Substitutions in a minibinder against a Moorella DUF4258 protein

Our target is a DUF4258 domain-containing protein from Moorella.

Target sequence: MILKSFSALRPLIFKVIPHAIERFRERVDPGMSDEQIADFLFEAWKEARPLGRYVKGGGRYAGRGVVFGVERRGGVTTVVTVHGREDEFIWNRQTFRRAAARGVLRWR

Starting binder sequence: MSLSQKLLPLKFRLYVEYVELRRRGVSEREAKREIRRRARRAFRENGIAPDDEGLGMDQVELVLAA

Predicted structure:
Amino acid sequence: MILKSFSALRPLIFKVIPHAIERFRERVDPGMSDEQIADFLFEAWKEARPLGRYVKGGGRYAGRGVVFGVERRGGVTTVVTVHGREDEFIWNRQTFRRAAARGVLRWR
Amino acid sequence: MSLSQKLLPLKFRLYVEYVELRRRGVSEREAKREIRRRARRAFRENGIAPDDEGLGMDQVELVLAA
């Protein structure tokens, strides 16, 4: 019988390679199982937004507070890496400029 | 050391270098090109893994757009 639920179809349209699982444990949550990580990243992908220049076949995305790299091919989305939590990075130009200006003023 | 911790000092260094190039009269276009080149070299030299370089360049573009 062919499975028709969306959750049963996830492995057919969405993949997380072993390297991305290792990066997720290293950078986000070392206590999650492979299946928990795949489920989390699938949910994050459904609401994800791009972070940089959009690139054919993939790019960098943020969803549910996690930043990850994606490749898209033949209707299949593959998470190829996880960079860390979104709040670890400065994404706002003005925020970076203020931090940099303060750093420069405190040169020793 | 987290990726963000590795990238932050590189971003500050590259920002300072960009400002210095511009102060010396290098055009915006040429200064940005040079800083992008230095960024890729800095990633290699400072243990930024290949799978993180795209994000690293995204962060550098934020520096250059400011």

Every structure and outcome here is a computed prediction, and none comes from a measurement.

Variant 1. Against the target, the Ser4Leu form is predicted to perform far worse than the starting design, which remains the current lead. Ser4, in the binder's first helix, rests against target Glu88 and Phe89. Leucine keeps only Glu88, and the binder's distant Ala66 stops packing against target Arg97. Added hydrophobic bulk alone does not seem to suit this site.

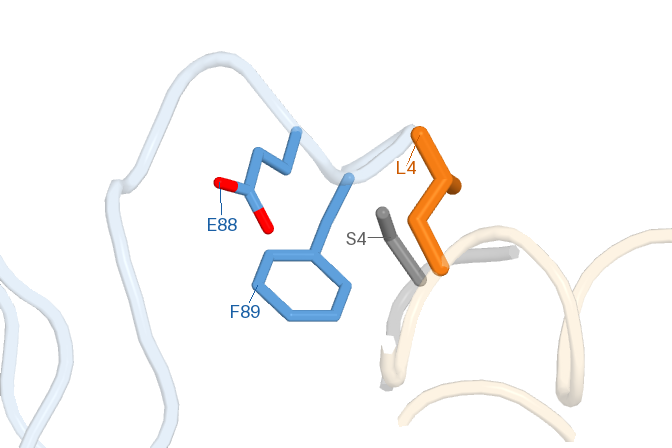
Ser4Leu beside target Glu88 and Phe89, with the old side chain in gray, the new one in orange and target residues in blue. Only one of the repeated predictions is pictured each time, with dashes for its possible hydrogen bonds; a bond that most other predictions lack is treated as absent in the text.

Variant 2. Next is Ser4Phe/Gln59Glu; relative to the current lead, predicted binding improves, and we carry both substitutions forward. Phe4 keeps target Glu88 and Phe89, adds Val67, His83, Gly84 and Asn92, and makes a backbone hydrogen bond with Asn92. In the binder's third helix, Glu59 stays against target Phe89 and trades a hydrogen bond to the Ile90 backbone for a salt bridge with Arg93. The pose shifts, bringing binder Leu8 onto target Trp91, Asn92 and Thr95, while binder Leu3 and Leu55 leave target Phe89 and binder Phe12 leaves target Ala100. Both the broad ring and the charge pair are plausible gains, but this variant cannot separate them.

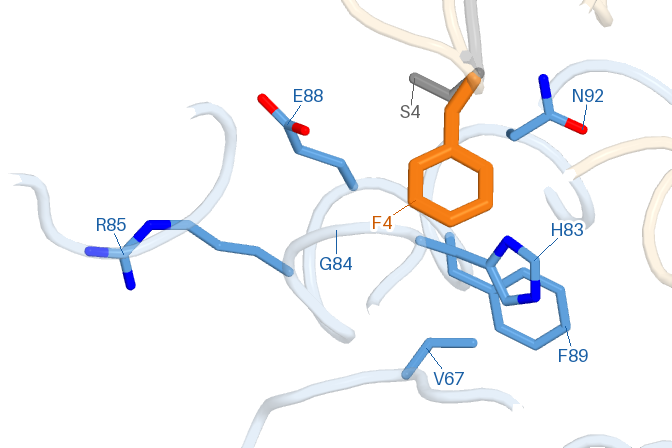
Ser4Phe with target Val67, His83, Gly84, Glu88, Phe89 and Asn92.

Variant 3. We evaluate Phe12Tyr, which neither helps nor hurts predicted binding, so the current lead keeps Phe12. Either ring, projecting from the first helix, lies against target Phe96 and Ala99. The added hydroxyl appears to find no useful partner.

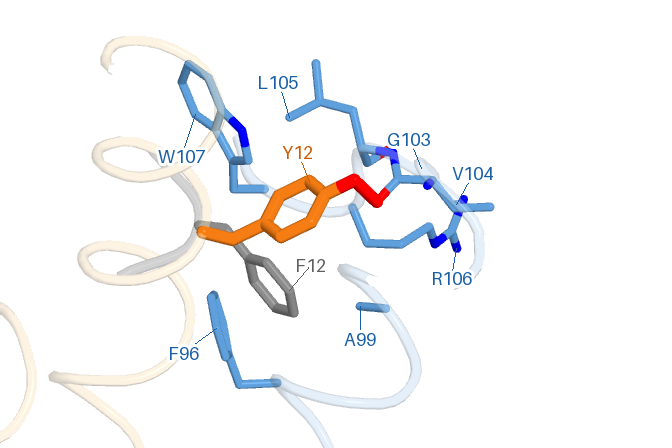
Phe12Tyr with target Phe96, Ala99 and the stretch from Gly103 to Trp107.

Variant 4. For Asp52Glu, the computed verdict on binding is strongly unfavorable. In the current lead, third-helix Asp52 forms a salt bridge with target Arg27 and a hydrogen bond with His83. With glutamate, the binder cannot be placed reliably, so we have no new contacts to inspect. The charge is unchanged, which suggests that these interactions depend on aspartate's shorter reach.

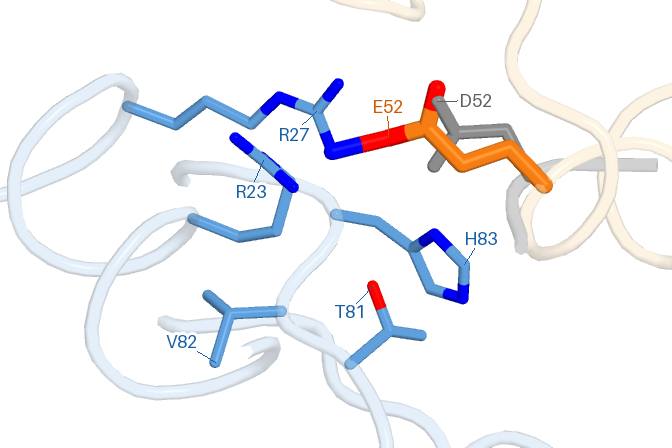
Asp52Glu with target Arg23, Arg27, Thr81 and His83.

Variant 5. With Phe4Ile/Asp51Leu in place, binding is predicted to be far weaker than for the current lead, and no dependable pose emerges. Isoleucine removes the ring that reached target Val67, His83 and Gly84. Leucine removes a third-helix carboxylate that paired with target Arg23 and hydrogen-bonded to His19 and Thr81. Either loss could be responsible.

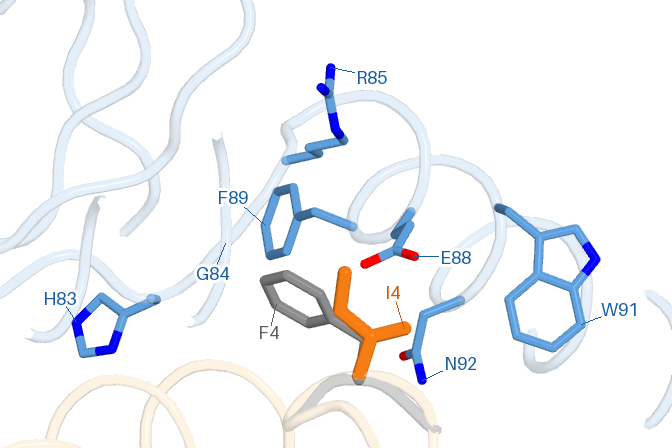
Phe4Ile laid onto the earlier design's pose, near target His83, Gly84, Glu88, Phe89 and Asn92.

Variant 6. Phe4Met, within the binding region, strongly disfavors modelled binding. Methionine retains target Glu88, Phe89 and Asn92, including the backbone hydrogen bond, but gives up Val67, His83 and Gly84. Binder Ser2 gains a hydrogen bond to target Glu88, and binder Leu55 regains target Phe89, without making up the difference. Position 4 is isolated here, and we can infer that a flexible chain is a poor replacement for the flat ring.

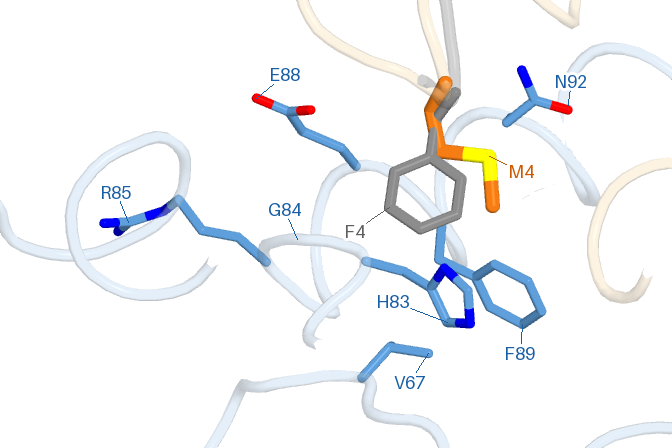
Phe4Met with target Val67, His83, Gly84, Glu88, Phe89 and Asn92.

Variant 7. The Asp51Ser/Asp58Ala form is expected to perform far worse against the target than the current lead, and its placement is uncertain. Both substitutions strip negative charge from the third helix, where Asp51 paired with target Arg23 and Asp58 with target Arg60. A poorer match to this basic surface is a likely cause, although we cannot divide the blame.

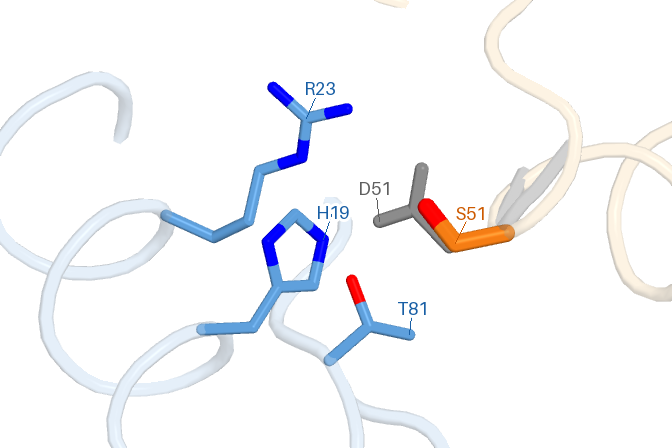
Asp51Ser laid onto the earlier design's pose, near target His19, Arg23 and Thr81.

Variant 8. We turn to Glu59His; relative to the current lead, predicted binding deteriorates sharply. Glu59 lay against target Phe89 and formed a salt bridge with Arg93, whereas the histidine form has no trustworthy pose. Histidine offers arginine no negative charge, so this single substitution suggests that the charge pair matters.

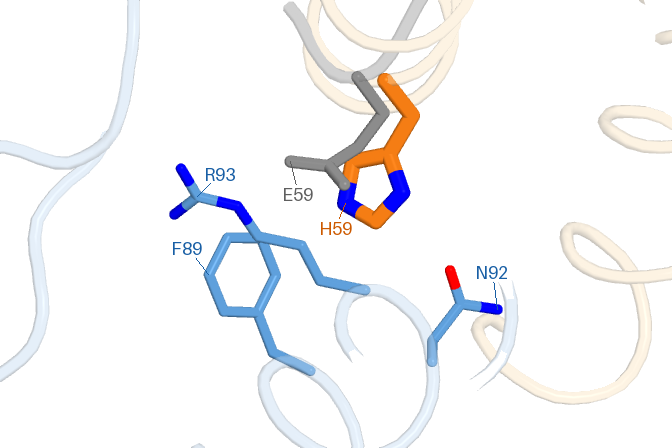
Glu59His with target Phe89, Asn92 and Arg93.

Variant 9. Binding is computed for Asp51Glu, which makes little difference either way, and Asp51 stays. Glutamate preserves the salt bridge with target Arg23 and the hydrogen bond to His19, and still touches Thr81 without hydrogen-bonding to it. Elsewhere, binder Glu59 loses contact with target Phe89. Notice the contrast with position 52: here the longer acid is tolerated, perhaps because its charge still reaches the same partner.

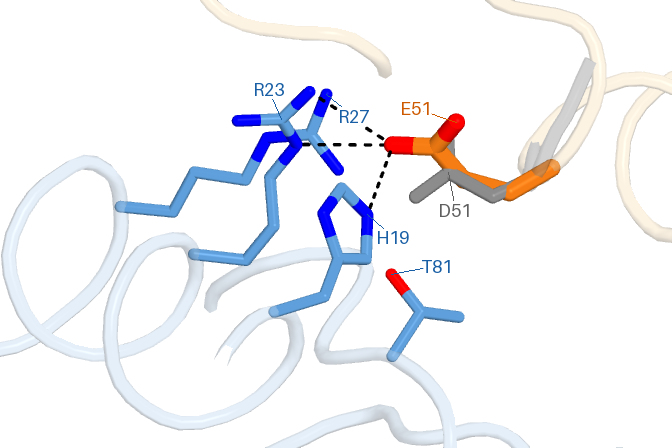
Asp51Glu with target His19, Arg23, Arg27 and Thr81.

Variant 10. For Ser2Asn, the predicted effect on binding is neutral, and the current lead stands. Ser2, in the binder's opening loop, only grazes target Glu88, while asparagine hydrogen-bonds to it. A bond near a chain end may earn little because water competes for the same groups.

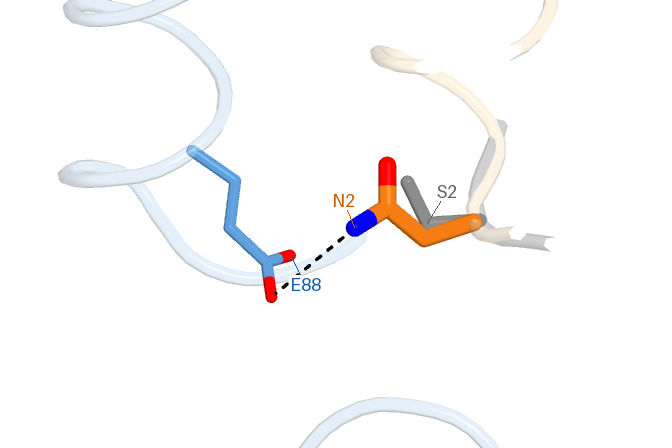
Ser2Asn beside target Glu88.

Variant 11. With Val16Asn in place, predicted binding is stronger, and this variant becomes the current lead. Val16, in the first helix, had no consistent contact with the target. Asparagine just brushes the target loop at Leu105, Arg106 and Trp107. A polar amide may be more comfortable beside that loop, but such faint contacts do not really explain the gain.

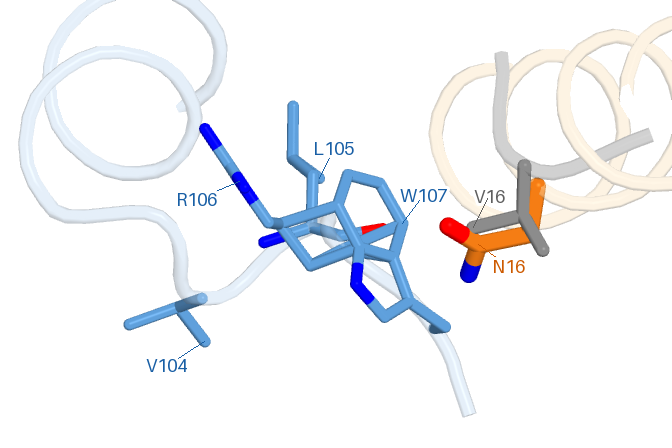
Val16Asn with target Val104, Leu105, Arg106 and Trp107.

Variant 12. The pair Asn16Asp/Glu59Met weighs heavily against predicted binding and leaves the pose unresolved. Aspartate puts a charge where Asn16 skimmed the target loop, and methionine cannot maintain the salt bridge with target Arg93. The result agrees with Glu59His in pointing to a need for an acid at position 59, though Asp16 may contribute.

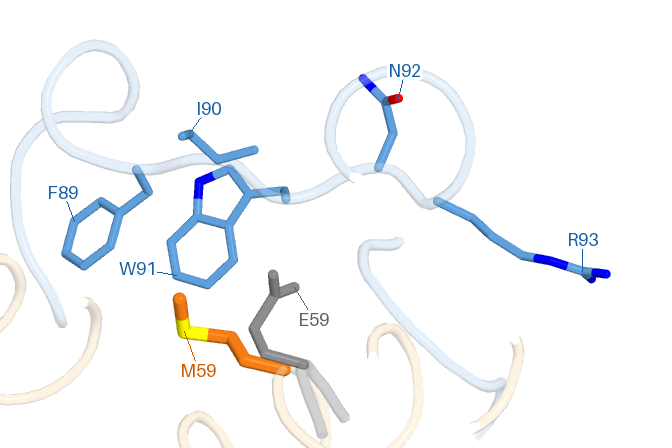
Glu59Met with the target stretch from Phe89 to Arg93.

Variant 13. Against the target, the Gly54Asp form is modelled on a par with the current lead and is not kept. Gly54, in the third helix, hardly reaches target Arg60, while aspartate forms a salt bridge with it. That arginine already pairs with binder Asp58, which may be why another acid adds so little.

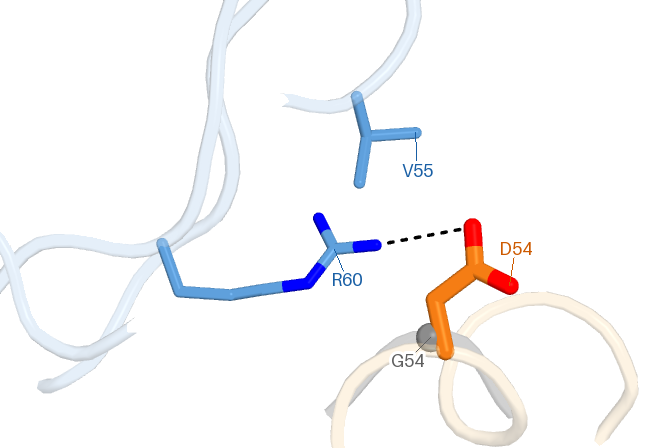
Gly54Asp with target Val55 and Arg60.

Variant 14. We evaluate Phe12Leu/Asp58Glu, which leaves predicted binding about the same, so neither substitution is carried forward. Leu12 holds on to target Phe96 and Ala99 and adds Trp107. Glu58 still touches target Arg60 but loses the salt bridge, and binder Leu8 leaves target Asn92. Both substitutions may be harmless, or a gain may offset a loss.

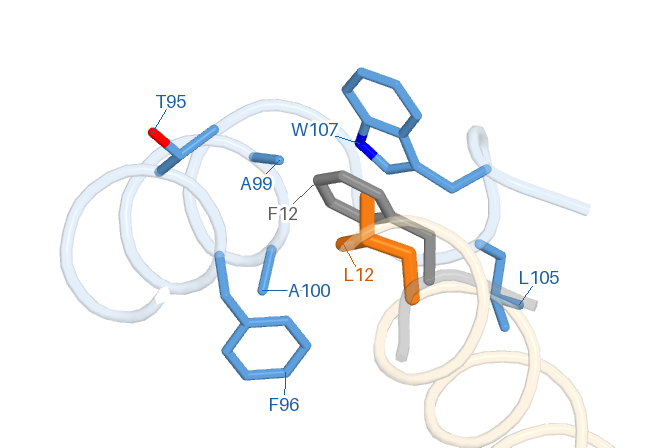
Phe12Leu with target Phe96, Ala99, Leu105 and Trp107.

Variant 15. For Asn16Ser/Leu55Tyr, the call on predicted binding is very unfavorable. Serine gives up the light touch on the target loop from Leu105 to Trp107. In the third helix, Tyr55 keeps leucine's contacts with target Arg60 and His83 and adds Phe89. These contacts do not account for so large a drop, and we cannot assign it to either substitution.

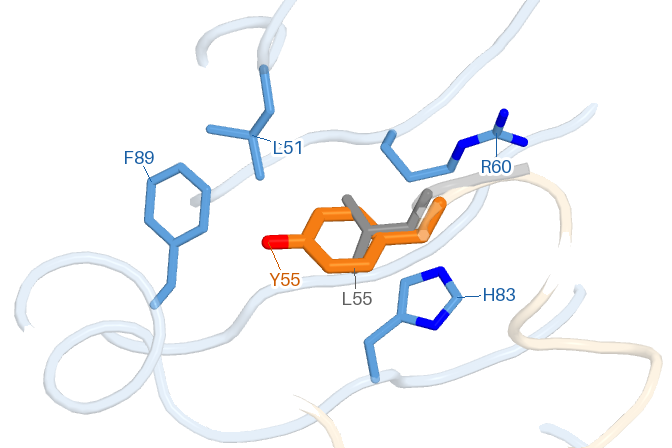
Leu55Tyr with target Leu51, Arg60, His83 and Phe89.

Variant 16. With Asn16Asp/Asp51Arg in place, expected binding is much weaker than for the current lead, with no reliable arrangement of the complex. Arginine puts a positive charge where Asp51 paired with target Arg23, so repulsion is a reasonable inference. However, Asp16 again replaces the amide beside the target loop, and its share is unknown.

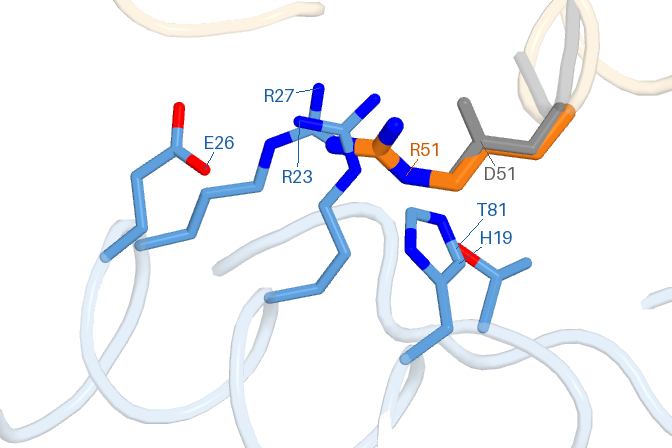
Asp51Arg laid onto the earlier design's pose, near target His19, Arg23, Arg27 and Thr81.

Variant 17. Leu55Arg, within the binding region, strongly disfavors predicted binding. Leu55 nestles against target Arg60 and His83, while the arginine form finds no convincing pose. A long, positively charged side chain probably fits poorly there and may repel target Arg60.

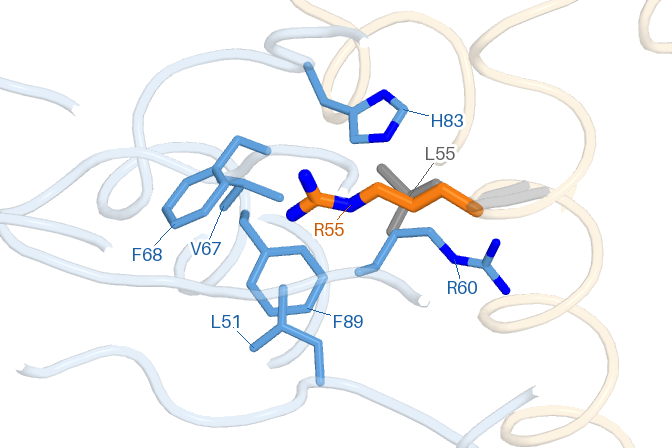
Leu55Arg laid onto the earlier design's pose, near target Arg60, Val67, His83 and Phe89.

The best design overall is variant 11, which carries Ser4Phe/Val16Asn/Gln59Glu. It is predicted to bind far better than the starting design, and its interface is modelled with confidence.

Final binder sequence: MSLFQKLLPLKFRLYNEYVELRRRGVSEREAKREIRRRARRAFRENGIAPDDEGLGMDEVELVLAA

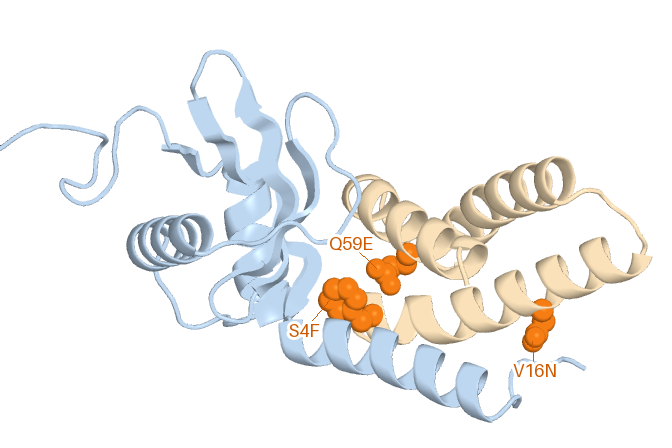
The whole final complex, with the target in pale blue, the binder in pale orange and the Ser4Phe/Val16Asn/Gln59Glu side chains as orange spheres.

So what does this target want from a binder? Along the first helix, the predictions favor well-shaped hydrophobic packing. Position 4 prefers phenylalanine, which spans target Val67, His83, Gly84, Glu88 and Phe89. Binder Leu8 meets target Trp91, Asn92, Thr95 and Phe96, and that same Phe96 is surrounded by binder Lys11, Phe12 and Tyr15, joined by Val63 from the third helix. Position 12 is forgiving, accepting tyrosine and, at least alongside Asp58Glu, leucine. Position 16 favors asparagine over valine, for reasons the contacts leave open.

Along the third helix, the predictions favor acids facing the target's arginines. That means aspartate or glutamate at position 51 for target Arg23, the shorter aspartate at 52 for target Arg27 and His83, and glutamate at 59 for target Arg93. Binder Asp58 pairs with target Arg60, though the need for that bridge is less certain, and leucine suits position 55 beside it.

The predictions argue against leucine or methionine at position 4, a longer acid at 52, histidine at 59 and arginine at 55. Every variant lacking an acid at 51 also fares badly, although each carries a second substitution. Extra polar contacts from positions 2 and 54 bring no computed benefit, so the priority is to preserve the ring at position 4 and the acids at 51, 52 and 59.